# Side-chain swaps in a minibinder against endoribonuclease YbeY

The binder covers a surface of YbeY, from a Verrucomicrobiota bacterium, made up of an exposed strand edge and the helices and loops on either side. Histidines and charged residues lie there among patches of leucine and phenylalanine.

Target sequence: MNPALELFNRQRKKRINLAMFRAFAEAAMAQVAQRVRSVALPAEISVVFVSDVRIAAMHRTFLSADGPTDVITFRHGEIVISVETAERQARKFDTSFSHELRLYFVHGLLHLVGLDDLSGDDFQKMAETQEQIVDEVEARAEVRSQQGLAVTPDY

Starting binder, 80 residues: DDDDEVVIRAWIPRRDPNGPLHTVFVEKRLVRDDDTDTVTVTVTYRYRNGGKVVTVTVTVVVVGRTDDDDALLDFLRRRR

Binder strand 1 pairs with the target backbone at T73 and R75, while strand 2 reaches target H107, H111 and D117. Strands 3 and 4 meet target L118, and the binder's helix rests against target F62 and F74. All structures and binding effects here are computed, not measured. Each candidate is made from, and compared with, the best design so far, called the incumbent.

## 1. H22R

Binder H22, on strand 2, lies against target F123. The predicted effect of H22R on binding is neutral, and the starting design remains the incumbent. Arginine only grazes F123, which suggests that this packing contributes little.

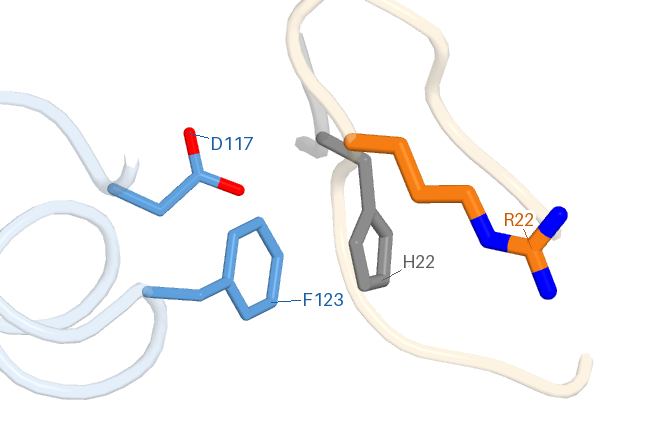
H22R, with the old side chain in gray, the new one in orange, and target D117 and F123 in blue. Here and below, any dashes link polar atoms that lie close in one sampled model; only those that persist from model to model count as bonds in the text.

## 2. F75Y

F75, on the binder's helix, sits among target M58, F62, F74, H76 and E78. Against YbeY, F75Y has essentially no predicted effect and is not kept. Tyrosine retains only F62, and binder I12 loses target H59. The model appears to tolerate looser packing here.

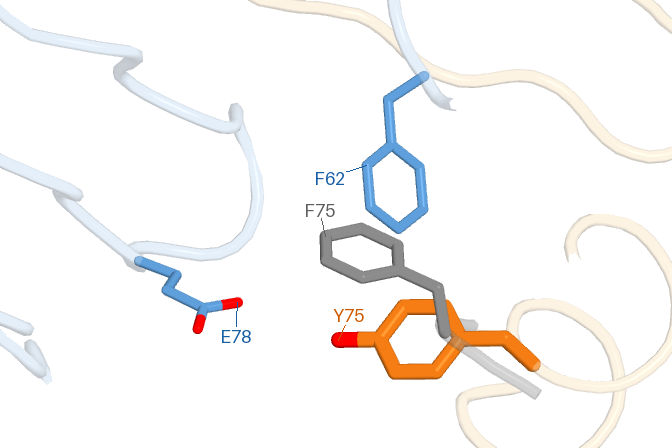
F75Y near target F62 and E78, with the old binder superimposed on the new pose.

## 3. A10I+V53G

Binder A10, on strand 1, contacts target L63 and F74, and V53, on strand 4, contacts target L118. With A10I+V53G, predicted affinity falls, and the incumbent stands. The model cannot place this candidate reliably. Isoleucine may crowd the interface, or glycine may destabilize its strand and give up the leucine contact.

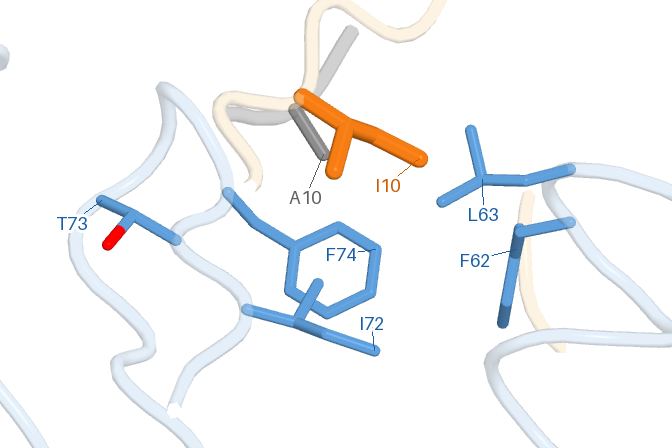
A10I with target F62, L63, I72, T73 and F74.

## 4. A10Y+D68L

This candidate replaces the same alanine, beside target L63 and F74, along with binder D68, a helix residue that brushes target T61. Predicted binding after A10Y+D68L is weaker, so neither swap is kept. No dependable pose emerges. A large ring may not fit the alanine's space, although the leucine could also be responsible.

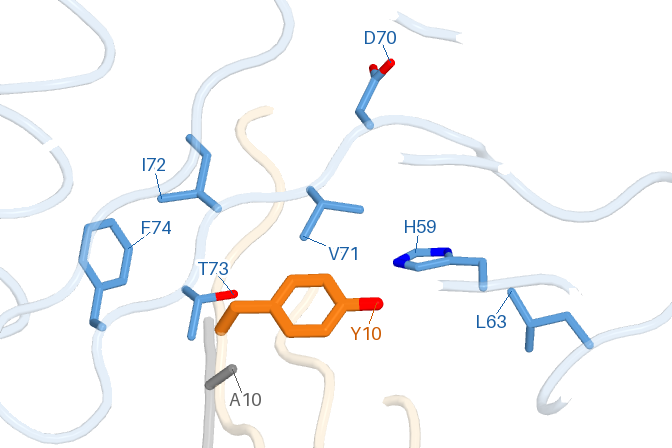
A10Y among target residues including H59, L63, I72 and F74.

## 5. T23Y+V43L

Binder T23, on strand 2, hydrogen-bonds to target H107, H111 and D117, while V43, on strand 3, touches target S64. The computed effect of T23Y+V43L on binding is detrimental, and the pair is dropped. The new contacts are uncertain. Tyrosine is plausibly too long to put its hydroxyl where threonine's sits, but its effect is not separated from that of V43L.

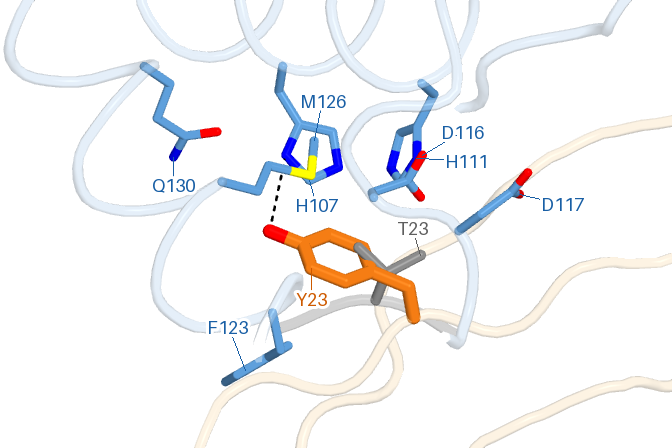
T23Y among target residues including H107, H111, D117 and F123.

## 6. A10N+F75Y

Binder A10 and F75 both touch target F74, with target L63 and F62 among their respective neighbors. A10N+F75Y is predicted to be unfavorable for binding and is discarded. The complex has no trustworthy pose. Because F75Y alone is neutral, asparagine is the likelier cause, perhaps because it brings a larger, polar group into a snug hydrophobic site.

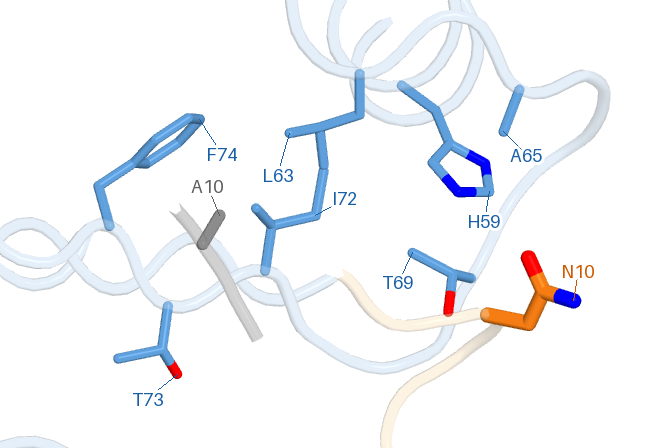
A10N superimposed on the earlier design's pose, near target residues including L63, I72 and F74.

## 7. R9F+A10L

Binder R9 pairs backbone to backbone with target R75 despite their like charges, and binder A10 faces target L63 and F74. When R9F+A10L modifies the binder, its predicted affinity falls sharply, leaving the incumbent in place. Again the model settles on no reliable arrangement. Isoleucine, tyrosine, asparagine and leucine at position 10 all accompany losses, suggesting a size limit, though none is tested alone.

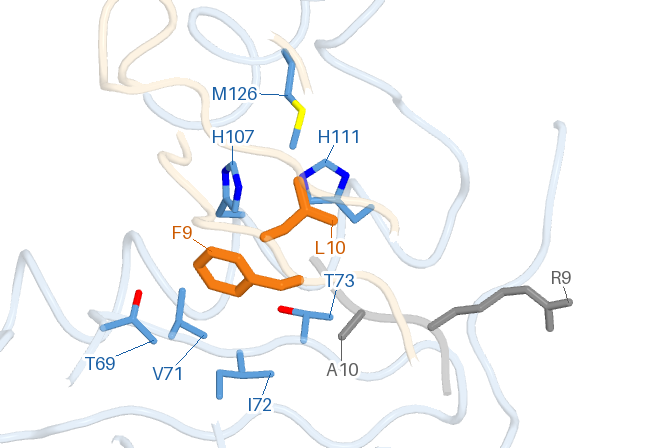
R9F+A10L superimposed on the earlier design's pose, near target residues including V71, I72, T73 and H111.

## 8. R14Q+T23S

Binder R14, on strand 1, has no persistent target contact, whereas T23 bonds to target H107, H111 and D117. Predicted binding after R14Q+T23S is stronger, and this candidate becomes the incumbent.

Serine keeps both histidine bonds and the backbone bond to D117, but loses the side-chain bond to that aspartate. Glutamine finds no steady partner. Elsewhere, binder P20 and H22 gain contact with target A127 and D117, respectively, and binder V43 leaves target S64. Removing threonine's methyl group may let strand 2 settle more comfortably, but either swap could account for the gain.

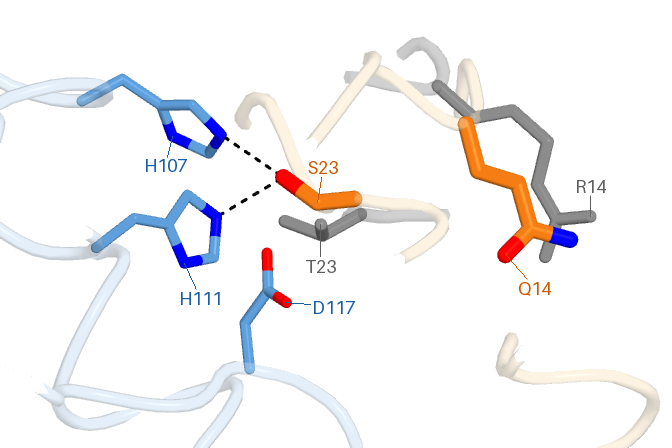
R14Q+T23S with target H107, H111 and D117.

## 9. P13S

Binder P13, on strand 1, rests against target D70 and V71. The predicted effect of P13S on binding is strongly favorable, and the swap joins the incumbent.

Serine makes backbone hydrogen bonds with target T69, D70 and V71, and also bonds to target H107. Binder Q14 and R15 now engage target D70, while a few packing contacts on strand 2 lapse. Proline lacks the amide hydrogen used in strand pairing and restricts the backbone. Replacing it probably lets the pairing extend along the target's edge, with the hydroxyl adding a polar anchor.

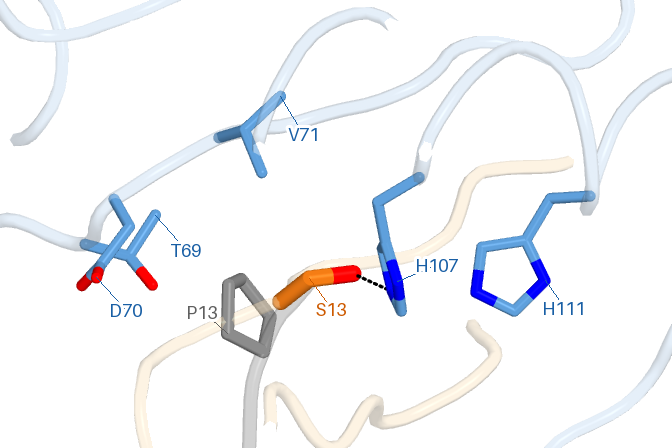
P13S with target T69, D70, V71, H107 and H111.

## 10. Q14Y+D68R

Binder Q14 now touches target D70, and binder D68 has no stable partner. Q14Y+D68R makes little predicted difference against the target and is not retained. Tyrosine bonds to target H59 and lies against target T69, while arginine stays unengaged. Binder K28 and Y45 lose their bonds to target S64, so gains and losses may cancel.

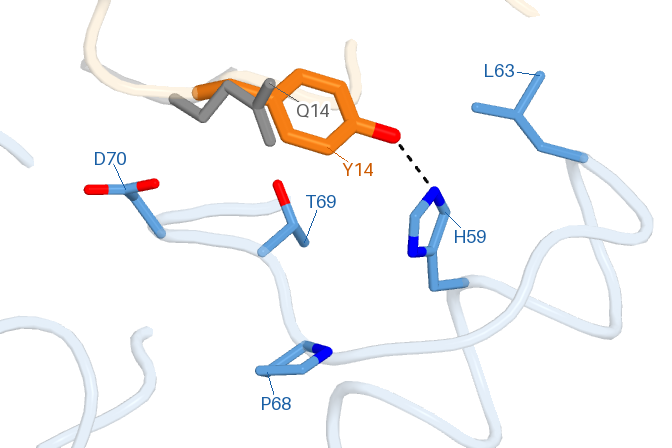
Q14Y with target H59, L63, P68, T69 and D70.

## 11. Y45L+R48M

On binder strand 3, Y45 bonds to the backbone of target L63 and S64, and R48 leans on target L118 and F123. With Y45L+R48M, expected affinity holds steady, and the incumbent is unchanged. Leucine contacts target L63, methionine contacts target L118 and S119, and binder R46 forms a salt bridge with target D116. These contacts may compensate for the lost hydrogen bonds.

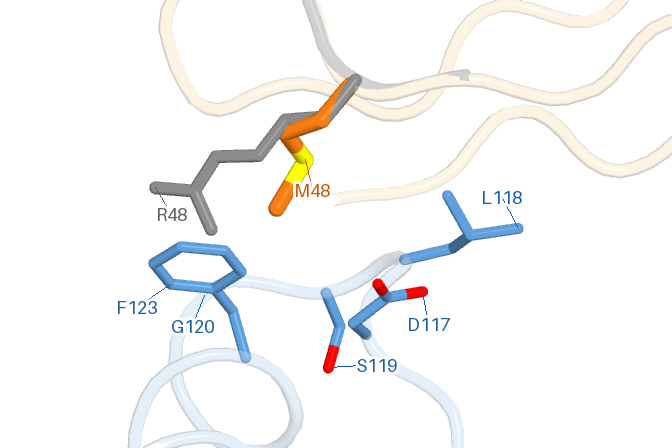
R48M with target D117, L118, S119, G120 and F123.

## 12. I12S+H22R

Binder I12, on strand 1, nestles against target H59, L63 and T69, while H22 now only skims target D117 and F123. Modelled binding after I12S+H22R is stronger, and both swaps are carried forward.

Serine hydrogen-bonds to target H59 and T69, and binder R48 regains a bond to the backbone of target L118. The new arginine hardly reaches the target. Since H22R alone is neutral in the starting design, I12S is the likelier contributor, presumably by satisfying polar groups that isoleucine can only cover.

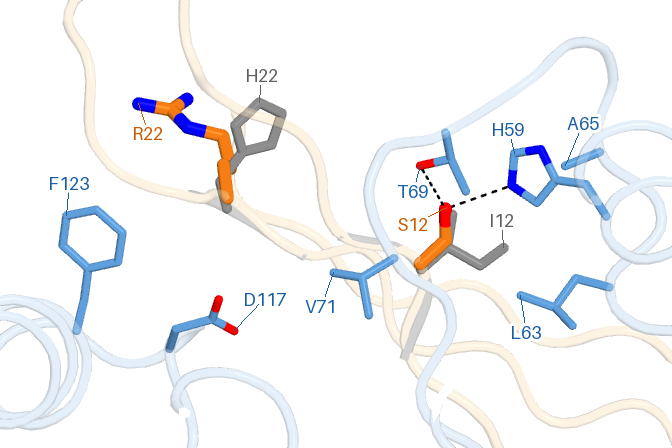
I12S+H22R with target residues including H59, T69, D117 and F123.

## 13. L21N+K28D

On binder strand 2, L21 packs against target L103, Y104 and H107, and K28 bonds to target S64 and the backbone of target T61. L21N+K28D is predicted to be strongly unfavorable and is rejected. Asparagine bonds to H107 but leaves L103 and Y104, while aspartate loses both of lysine's bonds. Lost hydrophobic burial and a lost hydrogen-bond donor are both plausible causes.

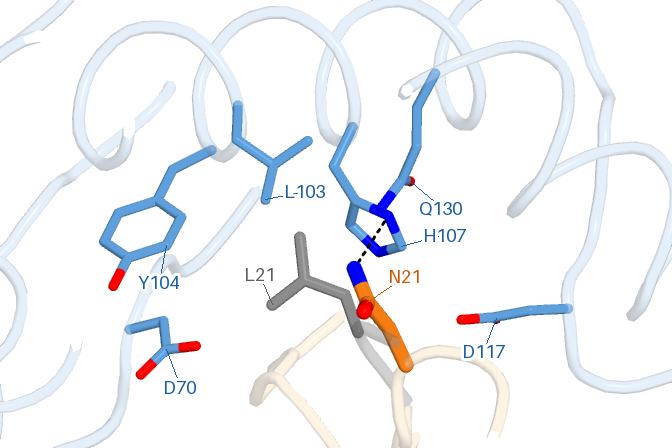
L21N among target residues including L103, Y104 and H107.

## 14. R9E

Binder R9 holds its positive charge close to target R75. With R9E, computed affinity holds steady, so arginine stays. Glutamate preserves the backbone pairing and adds a salt bridge to R75. The backbone bond seems to matter more than the charge, possibly because water screens these side chains.

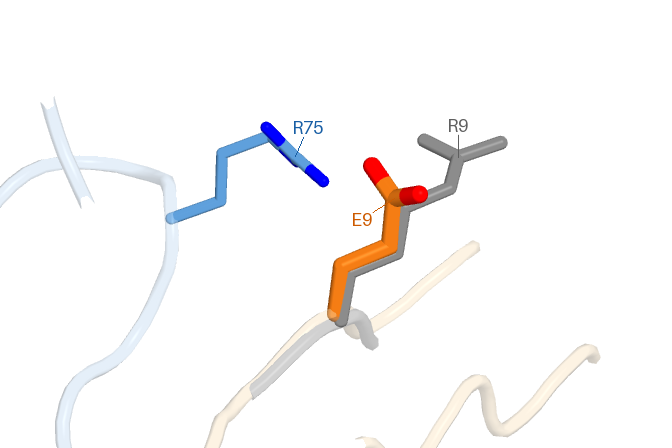
R9E beside target R75.

## 15. S23E+K28E

Binder S23 bonds to target H107, H111 and D117, and binder K28 to target T61 and S64. Predicted binding after S23E+K28E is much weaker, and the incumbent stands. Binder E23 still bonds to both histidines but brings negative charge beside target D117, while binder E28 makes only glancing contacts. Repulsion, crowding or the loss of lysine's bonds could explain the drop. Both candidates with an acid at position 28 fare badly, although each carries a second swap.

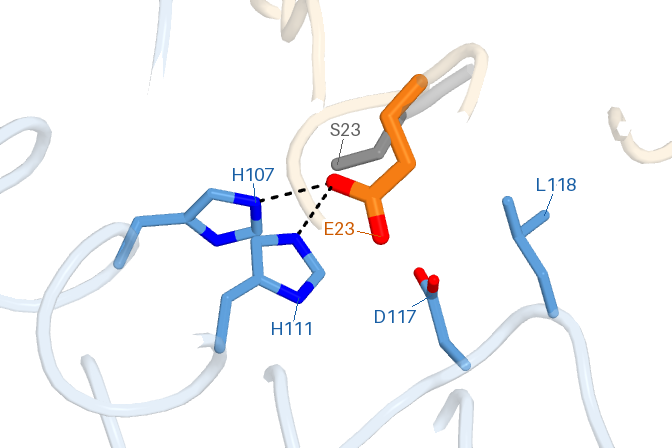
S23E with target H107, H111, D117 and L118.

## 16. D68E+R79H

On the binder's helix, D68 lightly touches target R60, and R79 lies against target H76. The modelled effect of D68E+R79H on binding is neutral, and neither is adopted. Glutamate grazes target T61 and S64, and histidine bonds to target E78. Trading one peripheral contact for another apparently changes little.

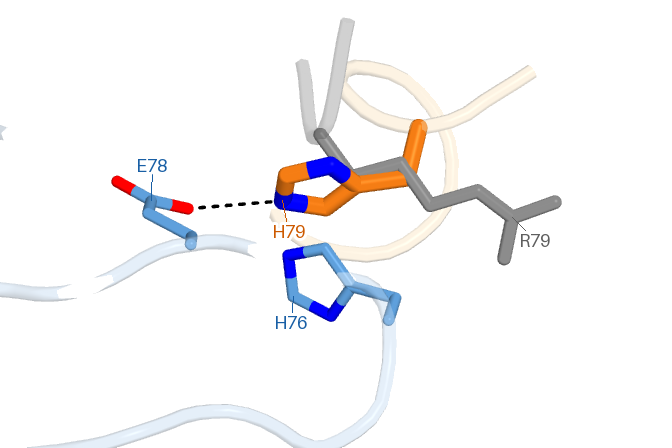
R79H with target H76 and E78.

## 17. R9E+D68E

Binder R9 pairs with target R75, while binder D68 just reaches target R60. R9E+D68E has no appreciable predicted effect, and the incumbent is retained. The salt bridge to R75 forms again, and binder E68 has no lasting contact, consistent with the earlier neutral results for these swaps.

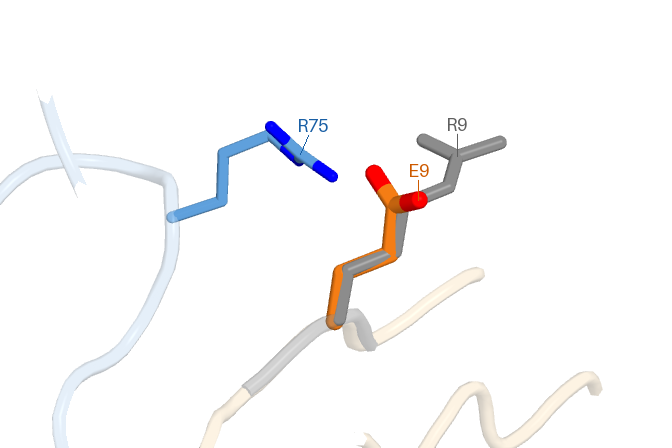
R9E next to target R75.

## The final design and what the target wants

The best design carries I12S+P13S+R14Q+H22R+T23S. It is predicted to bind far better than the starting design, and its interface is modelled with confidence.

Final sequence: DDDDEVVIRAWSSQRDPNGPLRSVFVEKRLVRDDDTDTVTVTVTYRYRNGGKVVTVTVTVVVVGRTDDDDALLDFLRRRR

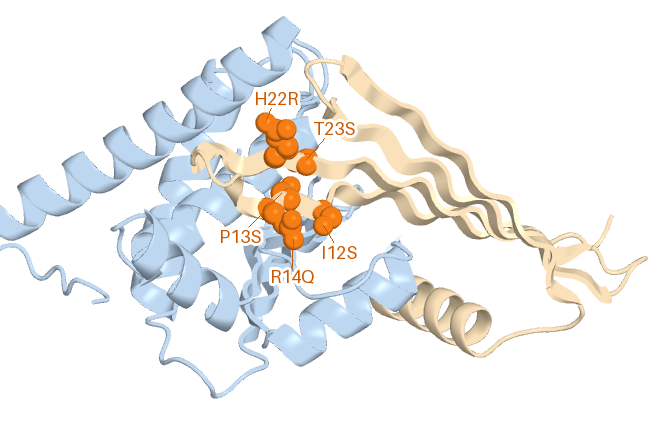
The final complex, with the target in pale blue, the binder in pale orange and the changed side chains as orange spheres.

The predictions favor a binder whose first strand pairs with the target edge from D70 to R75, through binder positions 9, 11 and 13. Serine in place of proline at 13 is the clearest single gain. Small hydroxyl side chains also appear to suit binder position 12, facing target H59 and T69, and position 23, facing target H107 and H111, though both arrive with a second swap.

Paired swaps further suggest keeping alanine at binder position 10 against target L63 and F74, a hydrophobic residue at 21 against target L103 and Y104, and lysine at 28 to bond with target T61 and S64. The predictions disfavor candidates with larger residues at 10, asparagine at 21, bulky or acidic residues at 23, or acids at 28. Reversing the charge at 9, or making the tested swaps at 45, 48, 75 and 79, offers no predicted advantage.